Shaping a nanobody against HPr

The starting design is a nanobody that rests all three of its CDR loops on a largely helical face of HPr, a phosphocarrier protein from Bacillales.

Target: MKEQSVIVQLESGLHARPASEFVSAAQRFSSKISLQVGDKTVDGKSILGILSLAVAKGTQVVVQADGQDEEEAVRALTSILASAQ

Starting nanobody: QVQLQQSGGGLVQAGGSLRLSCAASGRTFGALISGWFRQAPGKEREFVGGINLIIGETTYADSVRGRFTISRDDAKATVYLQMNSLKPEDTAVYYCATGYTFDISTTPEDYDIWGQGTQVTVSS

Predicted starting complex, target first:
Amino acid sequence: MKEQSVIVQLESGLHARPASEFVSAAQRFSSKISLQVGDKTVDGKSILGILSLAVAKGTQVVVQADGQDEEEAVRALTSILASAQ
Amino acid sequence: QVQLQQSGGGLVQAGGSLRLSCAASGRTFGALISGWFRQAPGKEREFVGGINLIIGETTYADSVRGRFTISRDDAKATVYLQMNSLKPEDTAVYYCATGYTFDISTTPEDYDIWGQGTQVTVSS
């Protein structure tokens, strides 16, 4: 298992389109993906799970991946969250 | 393991067209960007164009803008480089590559997996 903390830089946070983009990216990995904010953890491949976190710009999140592609998954998904789009 | 298999190169007359293919294989293909680079004899490898595989955004080097187009077929895990209006100065070995950054990089070192290269030769 690999994990990495990142401060979200997405202007709209993880809402609507950015949430859909994150889920689409996460679904391309075979690893189990989790996103943790504070004491809440959700399935990173679930659009409903991601939206339930109400992640805004500036939120610290932990991306967790467990599987054969866990290192690539963490690197890719944190790159999306750290993007200034 | 992800491997990139290239195809579609060859010899073509100036003004002609070619389409290069870059097919990914392996357990899971999770890359965020795909890039095309080329290397002519005696020159360094240079960026040609790239695509963000999540949002579909493309960017191109100025020397090929308007002539080259990147597209993809997600069902086949394949990225294409359509090269139109080819010029002798487009002669090079063309490489596809993939990486895990969200922004399309023009720097070869930012790409993790590379294809084997495909020769493109444009005769006048």

Residues are numbered sequentially along each chain, with no antibody scheme. Every structure and outcome here is a computed prediction, untested in any assay.

In CDR1, R27 lies against target Q68, the backbones of F29 and A31 hydrogen-bond to target R28, and L32 covers target A76 and I80. In CDR2, I54 and I55 meet target E21, and the L53 backbone bonds to target R28. In CDR3, Y100 and F102 span the target's C-terminal helix, while D112 forms a salt bridge with target R75. This design is the current lead until another beats it. All mutations are in the nanobody.

Step 1. What do I55S and T101I do? I55 leans on target E21, and T101 grazes target S79.

Result: The pair is expected to enhance affinity and becomes the current lead. S55 and I101 make only light contact, while I54 gains contact with target S24. A small polar residue may suit the charged E21 better than isoleucine, though either mutation could be responsible.

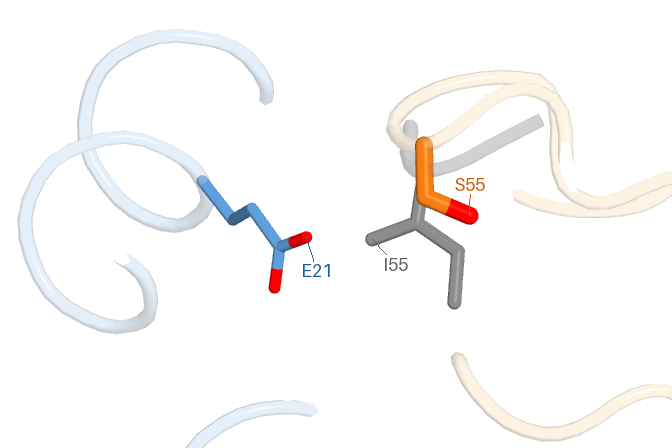
I55S beside target E21, with the old side chain gray, the new one orange and target residues blue. Each close-up shows one of several predicted models, with close polar atoms joined by dashes; the text counts only contacts that most of the models share.

Step 2. How do S55G and I101Q fare? S55 brushes target E21, and I101 brushes target S79.

Result: The variant is predicted to bind much more weakly, so the lead stays. G55 has no lasting contact, and Q101 still skims S79. Such small contact changes do not explain the drop.

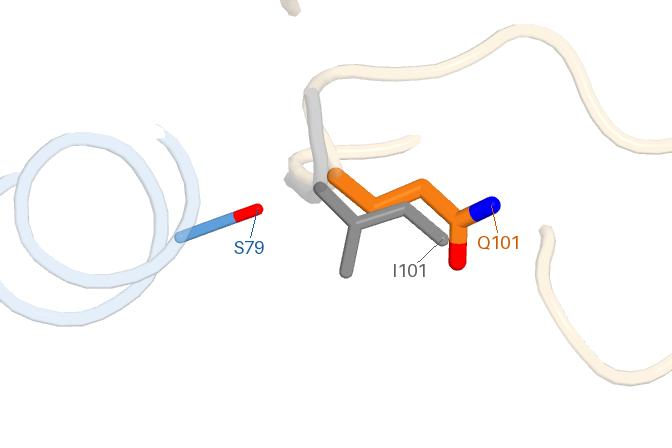
I101Q near target S79.

Step 3. What about F29S, S34M and F102Y? Nanobody F29 now only grazes target R28, and S34 has no steady contact. F102 sits on target I80 and bonds through its backbone to S79.

Result: The modelled interface improves, and all three are carried forward. Y102 keeps those contacts, adds packing against target E21, S83 and Q85, and hydrogen-bonds to E21 and Q85. Contacts at the other two positions are unchanged. Tyrosine plausibly helps by offering a ring to the greasy I80 and a hydroxyl to its polar surroundings.

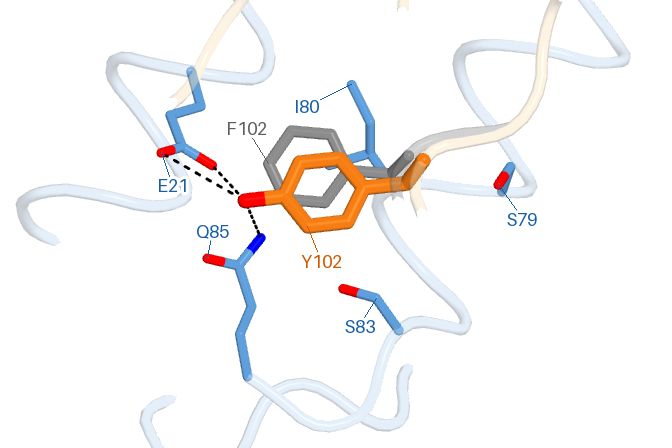
F102Y among target E21, S79, I80, S83 and Q85.

Step 4. What follows from S55I, Y102F and T107S? The S55 backbone now bonds to target R17, Y102 bonds to target E21 and Q85, and T107 has no stable contact.

Result: These are expected to reduce affinity sharply and are dropped. I55 trades the R17 bond for packing on E21, and F102 loses the hydrogen bonds to E21 and Q85. The missing polar links are a likely cause.

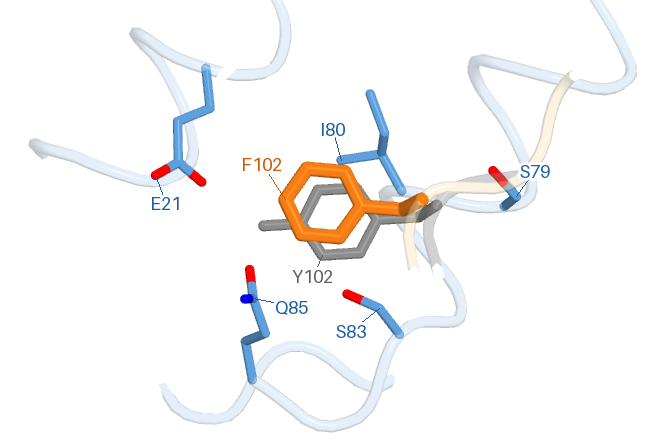
Y102F with target E21, S79, I80, S83 and Q85.

Step 5. What happens with L32M, I54L and S55G? L32 covers target A76 and I80, I54 lies across target E21, A25 and R28, and S55 bonds to target R17.

Result: The modelled interface deteriorates badly, and the lead stands. M32 additionally reaches A25, but L54 retains only A25, G55 loses its bond, and Y100 comes off target R75. Leucine is as hydrophobic as isoleucine, so shape may matter at position 54.

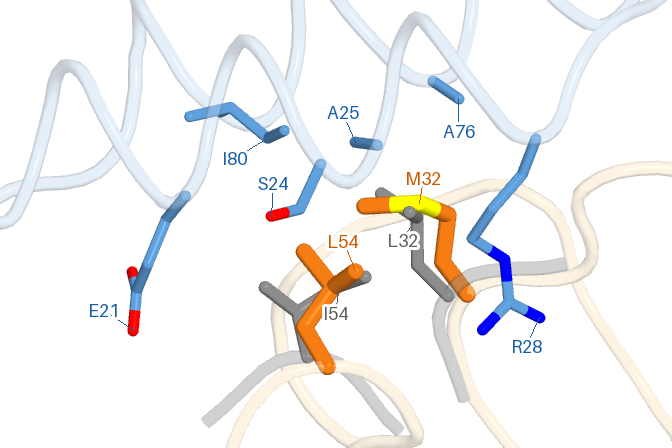
I54L and L32M near target E21, A25, R28, A76 and I80.

Step 6. How does the nanobody take T28H, G30V and I101N? T28 and G30 lightly touch target R28 and F29, and I101 skims target S79.

Result: Predicted binding is far weaker, so none is kept. H28 loses steady contact, and Y102 no longer rests on target E21. Valine may restrict a loop that needs glycine's flexibility, though the mutations cannot be separated.

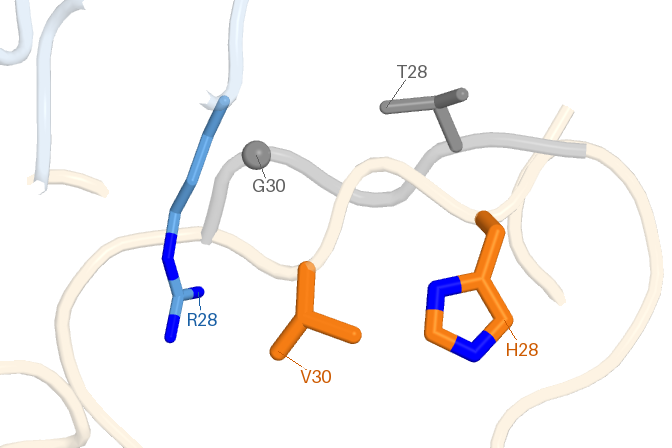
G30V and T28H near target R28, with the old binder laid onto the new pose.

Step 7. What comes of G30R, L32Y and S55P? G30 grazes target R28 and F29, L32 sits on target A76 and I80, and S55 bonds to target R17.

Result: The set is expected to reduce affinity greatly and is discarded. The nanobody has no reliable placement, so new contacts cannot be read. Larger side chains could crowd CDR1, and proline could distort CDR2.

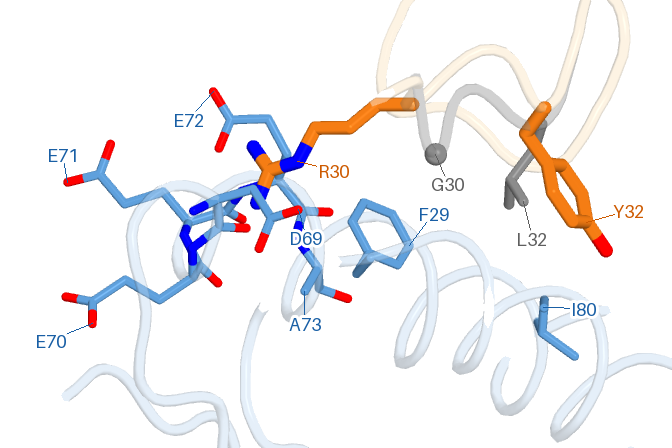
L32Y and G30R near target F29, E72 and I80, with the variant laid onto the earlier pose.

Step 8. What do A31Y, P108A and D110K bring? The A31 backbone bonds to target R28, while P108 and D110 make no steady contact.

Result: This design is predicted to bind more tightly and becomes the current lead. Y31 only brushes R28, and the other two still lack contact. However, S29 gains packing and a bond to the backbone of target R28, and R27 bonds to the backbone of target Q68. Meanwhile I54 leaves target R28, Y100 leaves target F29, and Y102 loses its bond to target S79. The benefit seems indirect, perhaps from reseating CDR1.

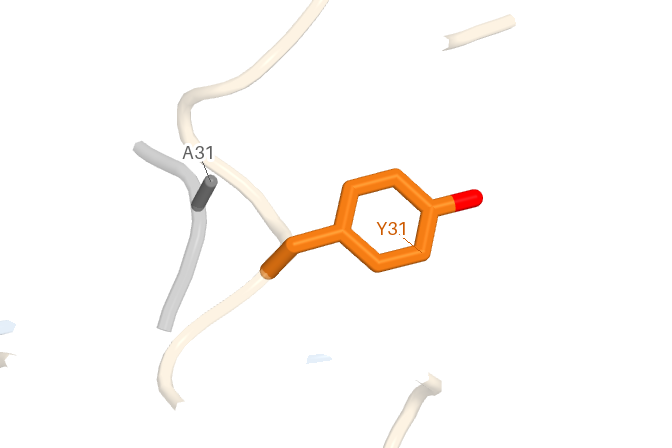
A31Y, with no target residue close enough to be drawn.

Step 9. How do L32K, E57H and Y100L perform? L32 now contacts target R28, A76 and I80, E57 has no regular partner, and Y100 lies on target R75 and A76.

Result: The modelled interface deteriorates severely, leaving the lead in place. No dependable pose emerges. Lysine would bring a positive charge to a hydrophobic patch beside an arginine, a plausible penalty.

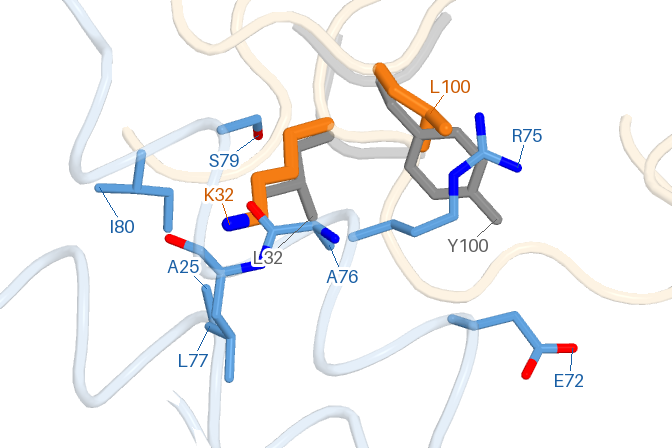
L32K and Y100L near target R75, A76 and I80, with the variant laid onto the earlier pose.

Step 10. What about R27Y, Y31M and D103G? R27 bonds to target Q68 and forms a salt bridge with E72, and Y31 grazes target R28. D103 hydrogen-bonds to target S83, Q85 and the A84 backbone.

Result: The trio is predicted to bind much more weakly and is set aside. Y27 merely rests on E72, and G103 just skims Q85. M31 and I54 pick up contacts with R28, but S29 loses a bond to it and L32 slips off it. Removing polar anchors at both ends of the interface probably outweighs the gains.

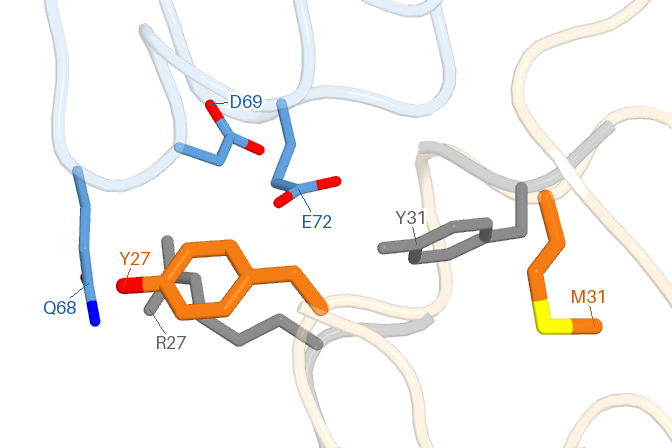
R27Y and Y31M, with target Q68, D69 and E72.

Step 11. What is the effect of I54V, I101K and Y102V? I54 touches target E21 and A25, and I101 grazes target S79. Y102 bonds to target E21 and lies against I80 and S83.

Result: They are expected to reduce affinity steeply, and the lead holds. The pose is uncertain. Both valines shorten contacting side chains, and V102 has no hydroxyl for E21, which may contribute.

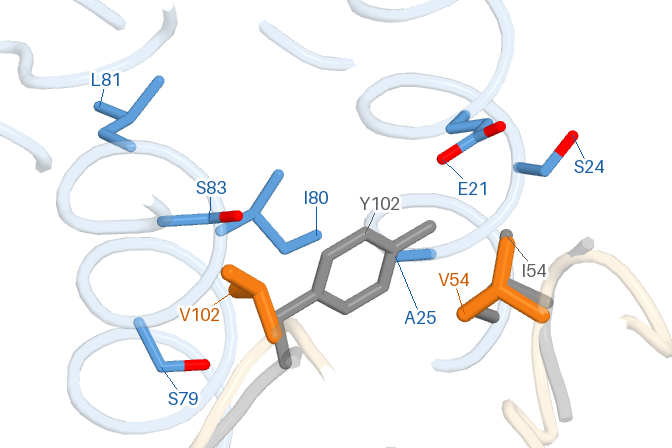
Y102V and I54V near target E21, A25, I80 and S83, with the variant laid onto the earlier pose.

Step 12. How do L32Y, Y100F and D103E turn out? L32 and Y100 flank target A76, and D103 bonds to the target's last three residues.

Result: Predicted binding is far weaker, with no trustworthy pose, and the lead is unchanged. Even conservative swaps may matter: F100 lacks a hydroxyl, and E103 holds its charge farther out. The bulk of Y32 is another suspect.

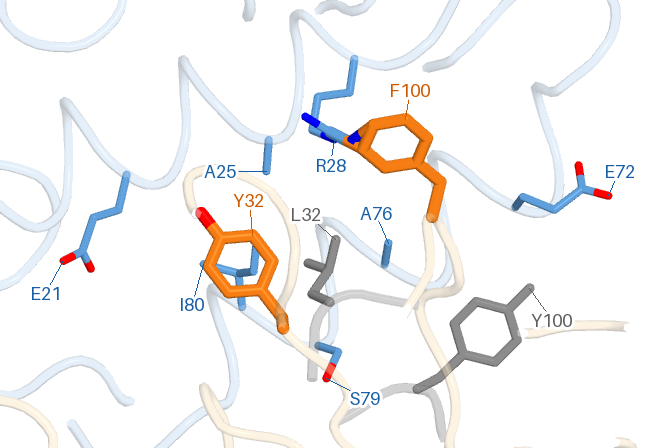
L32Y and Y100F near target R28, E72, A76 and I80.

Step 13. What do G30R, L32G and Y100F do? G30 now brushes target F29, E72 and A76, beside the patch that L32 and Y100 cover.

Result: The modelled interface deteriorates greatly, and the variant is dropped. Its placement is unresolved. Glycine at 32 would leave target A76 and I80 less covered, while arginine at 30 may not fit.

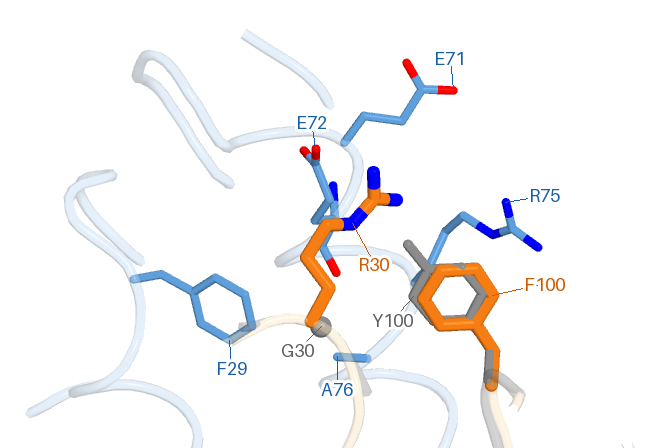
G30R and Y100F near target F29, E72, R75 and A76, with the variant laid onto the earlier pose.

Step 14. What happens with T28E and I101G? Nanobody T28 lightly touches target R28, as I101 does target S79.

Result: The pair is expected to reduce affinity heavily and is not kept. No clear pose forms, which the faint original contacts do not explain. Target E72 might repel the new glutamate, or glycine might loosen CDR3.

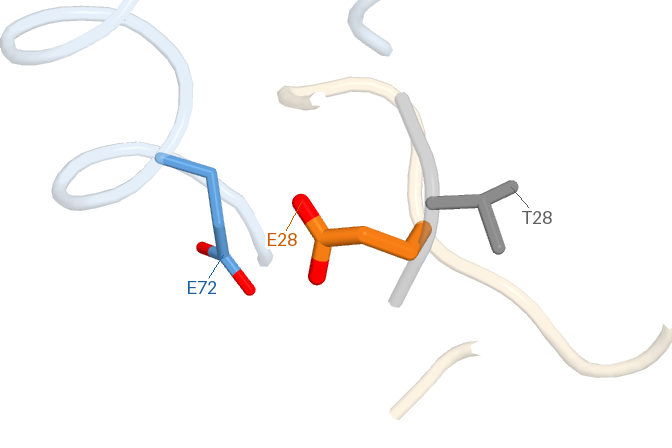
T28E near target E72.

Step 15. How do S29Y, L32V and I54W fare? S29 hydrogen-bonds to target R28, L32 contacts target R28, A76 and I80, and I54 meets target E21 and A25.

Result: This variant is predicted to bind far more weakly, so the lead remains. It finds no convincing placement. Two large rings could crowd the surface, while valine may underfill leucine's spot.

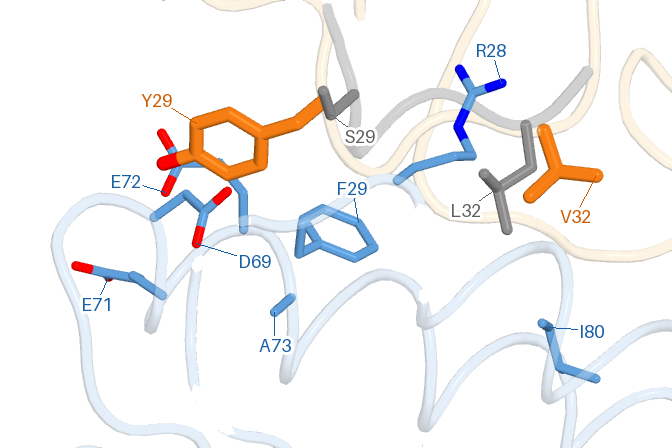
S29Y and L32V near target R28, F29 and I80, with the variant laid onto the earlier pose.

Step 16. What comes of I101Y and Y102F? I101 skims target S79, and Y102 bonds to target E21 while resting on I80 and S83.

Result: The modelled interface deteriorates markedly, and both are discarded. Y101 still only grazes S79. F102 packs well and regains the backbone bond to S79, but cannot bond to E21. T28 and I54 gain contacts with target R28, while S29 and D103 each lose a hydrogen bond. As in step 4, the tyrosine hydroxyl looks valuable, though it is not tested alone.

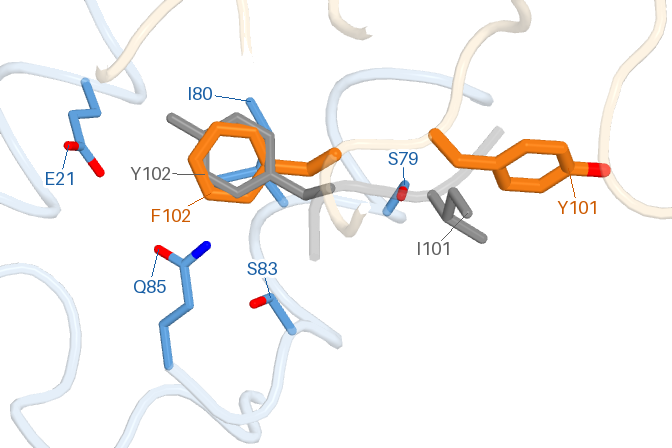
Y102F and I101Y with target E21, S79, I80, S83 and Q85.

Step 17. What about G30Y and L32V? G30 grazes target F29, E72 and A76, and L32 sits against target R28, A76 and I80.

Result: These are expected to reduce affinity substantially, and the lead stays. The pose is unreliable. Position 30 may have little room for a side chain, and valine may again be too short.

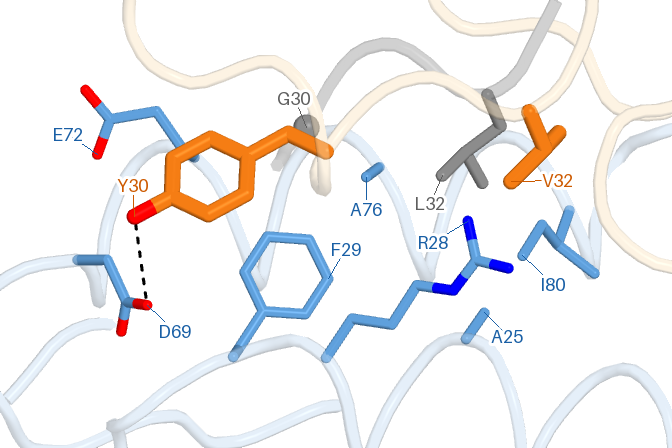
G30Y and L32V near target R28, F29, E72, A76 and I80.

Step 18. What follows from Y31Q, I54N and S55Q? Y31 brushes target R28, I54 lies on target E21 and A25, and S55 skims target R17 and E21.

Result: The design is predicted to bind much more weakly and is dropped. It has no well-defined pose. Asparagine is probably a poor substitute for isoleucine's hydrophobic contact with A25.

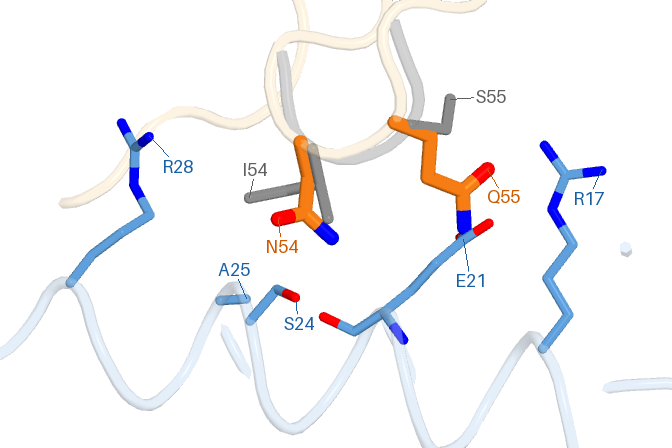
I54N and S55Q near target R17, E21, A25 and R28, with the variant laid onto the earlier pose.

The best design is the lead from step 8, carrying F29S, A31Y, S34M, I55S, T101I, F102Y, P108A and D110K. It is predicted to bind far more tightly than the start, with a confidently modelled interface.

Final nanobody: QVQLQQSGGGLVQAGGSLRLSCAASGRTSGYLIMGWFRQAPGKEREFVGGINLISGETTYADSVRGRFTISRDDAKATVYLQMNSLKPEDTAVYYCATGYIYDISTTAEKYDIWGQGTQVTVSS

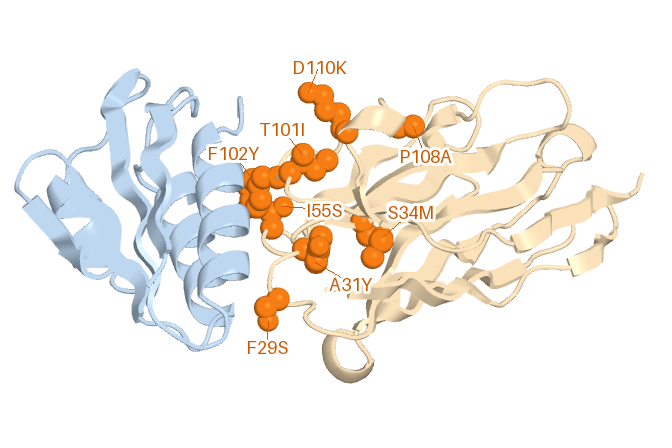
The final complex, with the target pale blue, the nanobody pale orange and side chains that differ from the start as orange spheres.

What does HPr want from a binder? Since mutations always come in groups, each preference is an inference. The predictions favor a snug hydrophobic centre: L32 on target A76 and I80, I54 on target A25 and E21, and Y100 on target R75 and A76. Around it they favor polar anchors: a positive R27 for target E72 and Q68, a small S29 bonding to target R28, the Y102 hydroxyl for target E21, and a short acidic D103 for the target's C-terminal tail.

The predictions also favor keeping G30, S55 and I101, despite their light contacts. They argue against adding bulk at 30, changing the size or charge of 32, reshaping 54, and removing the side chains' hydrogen-bonding groups at 27, 102 and 103.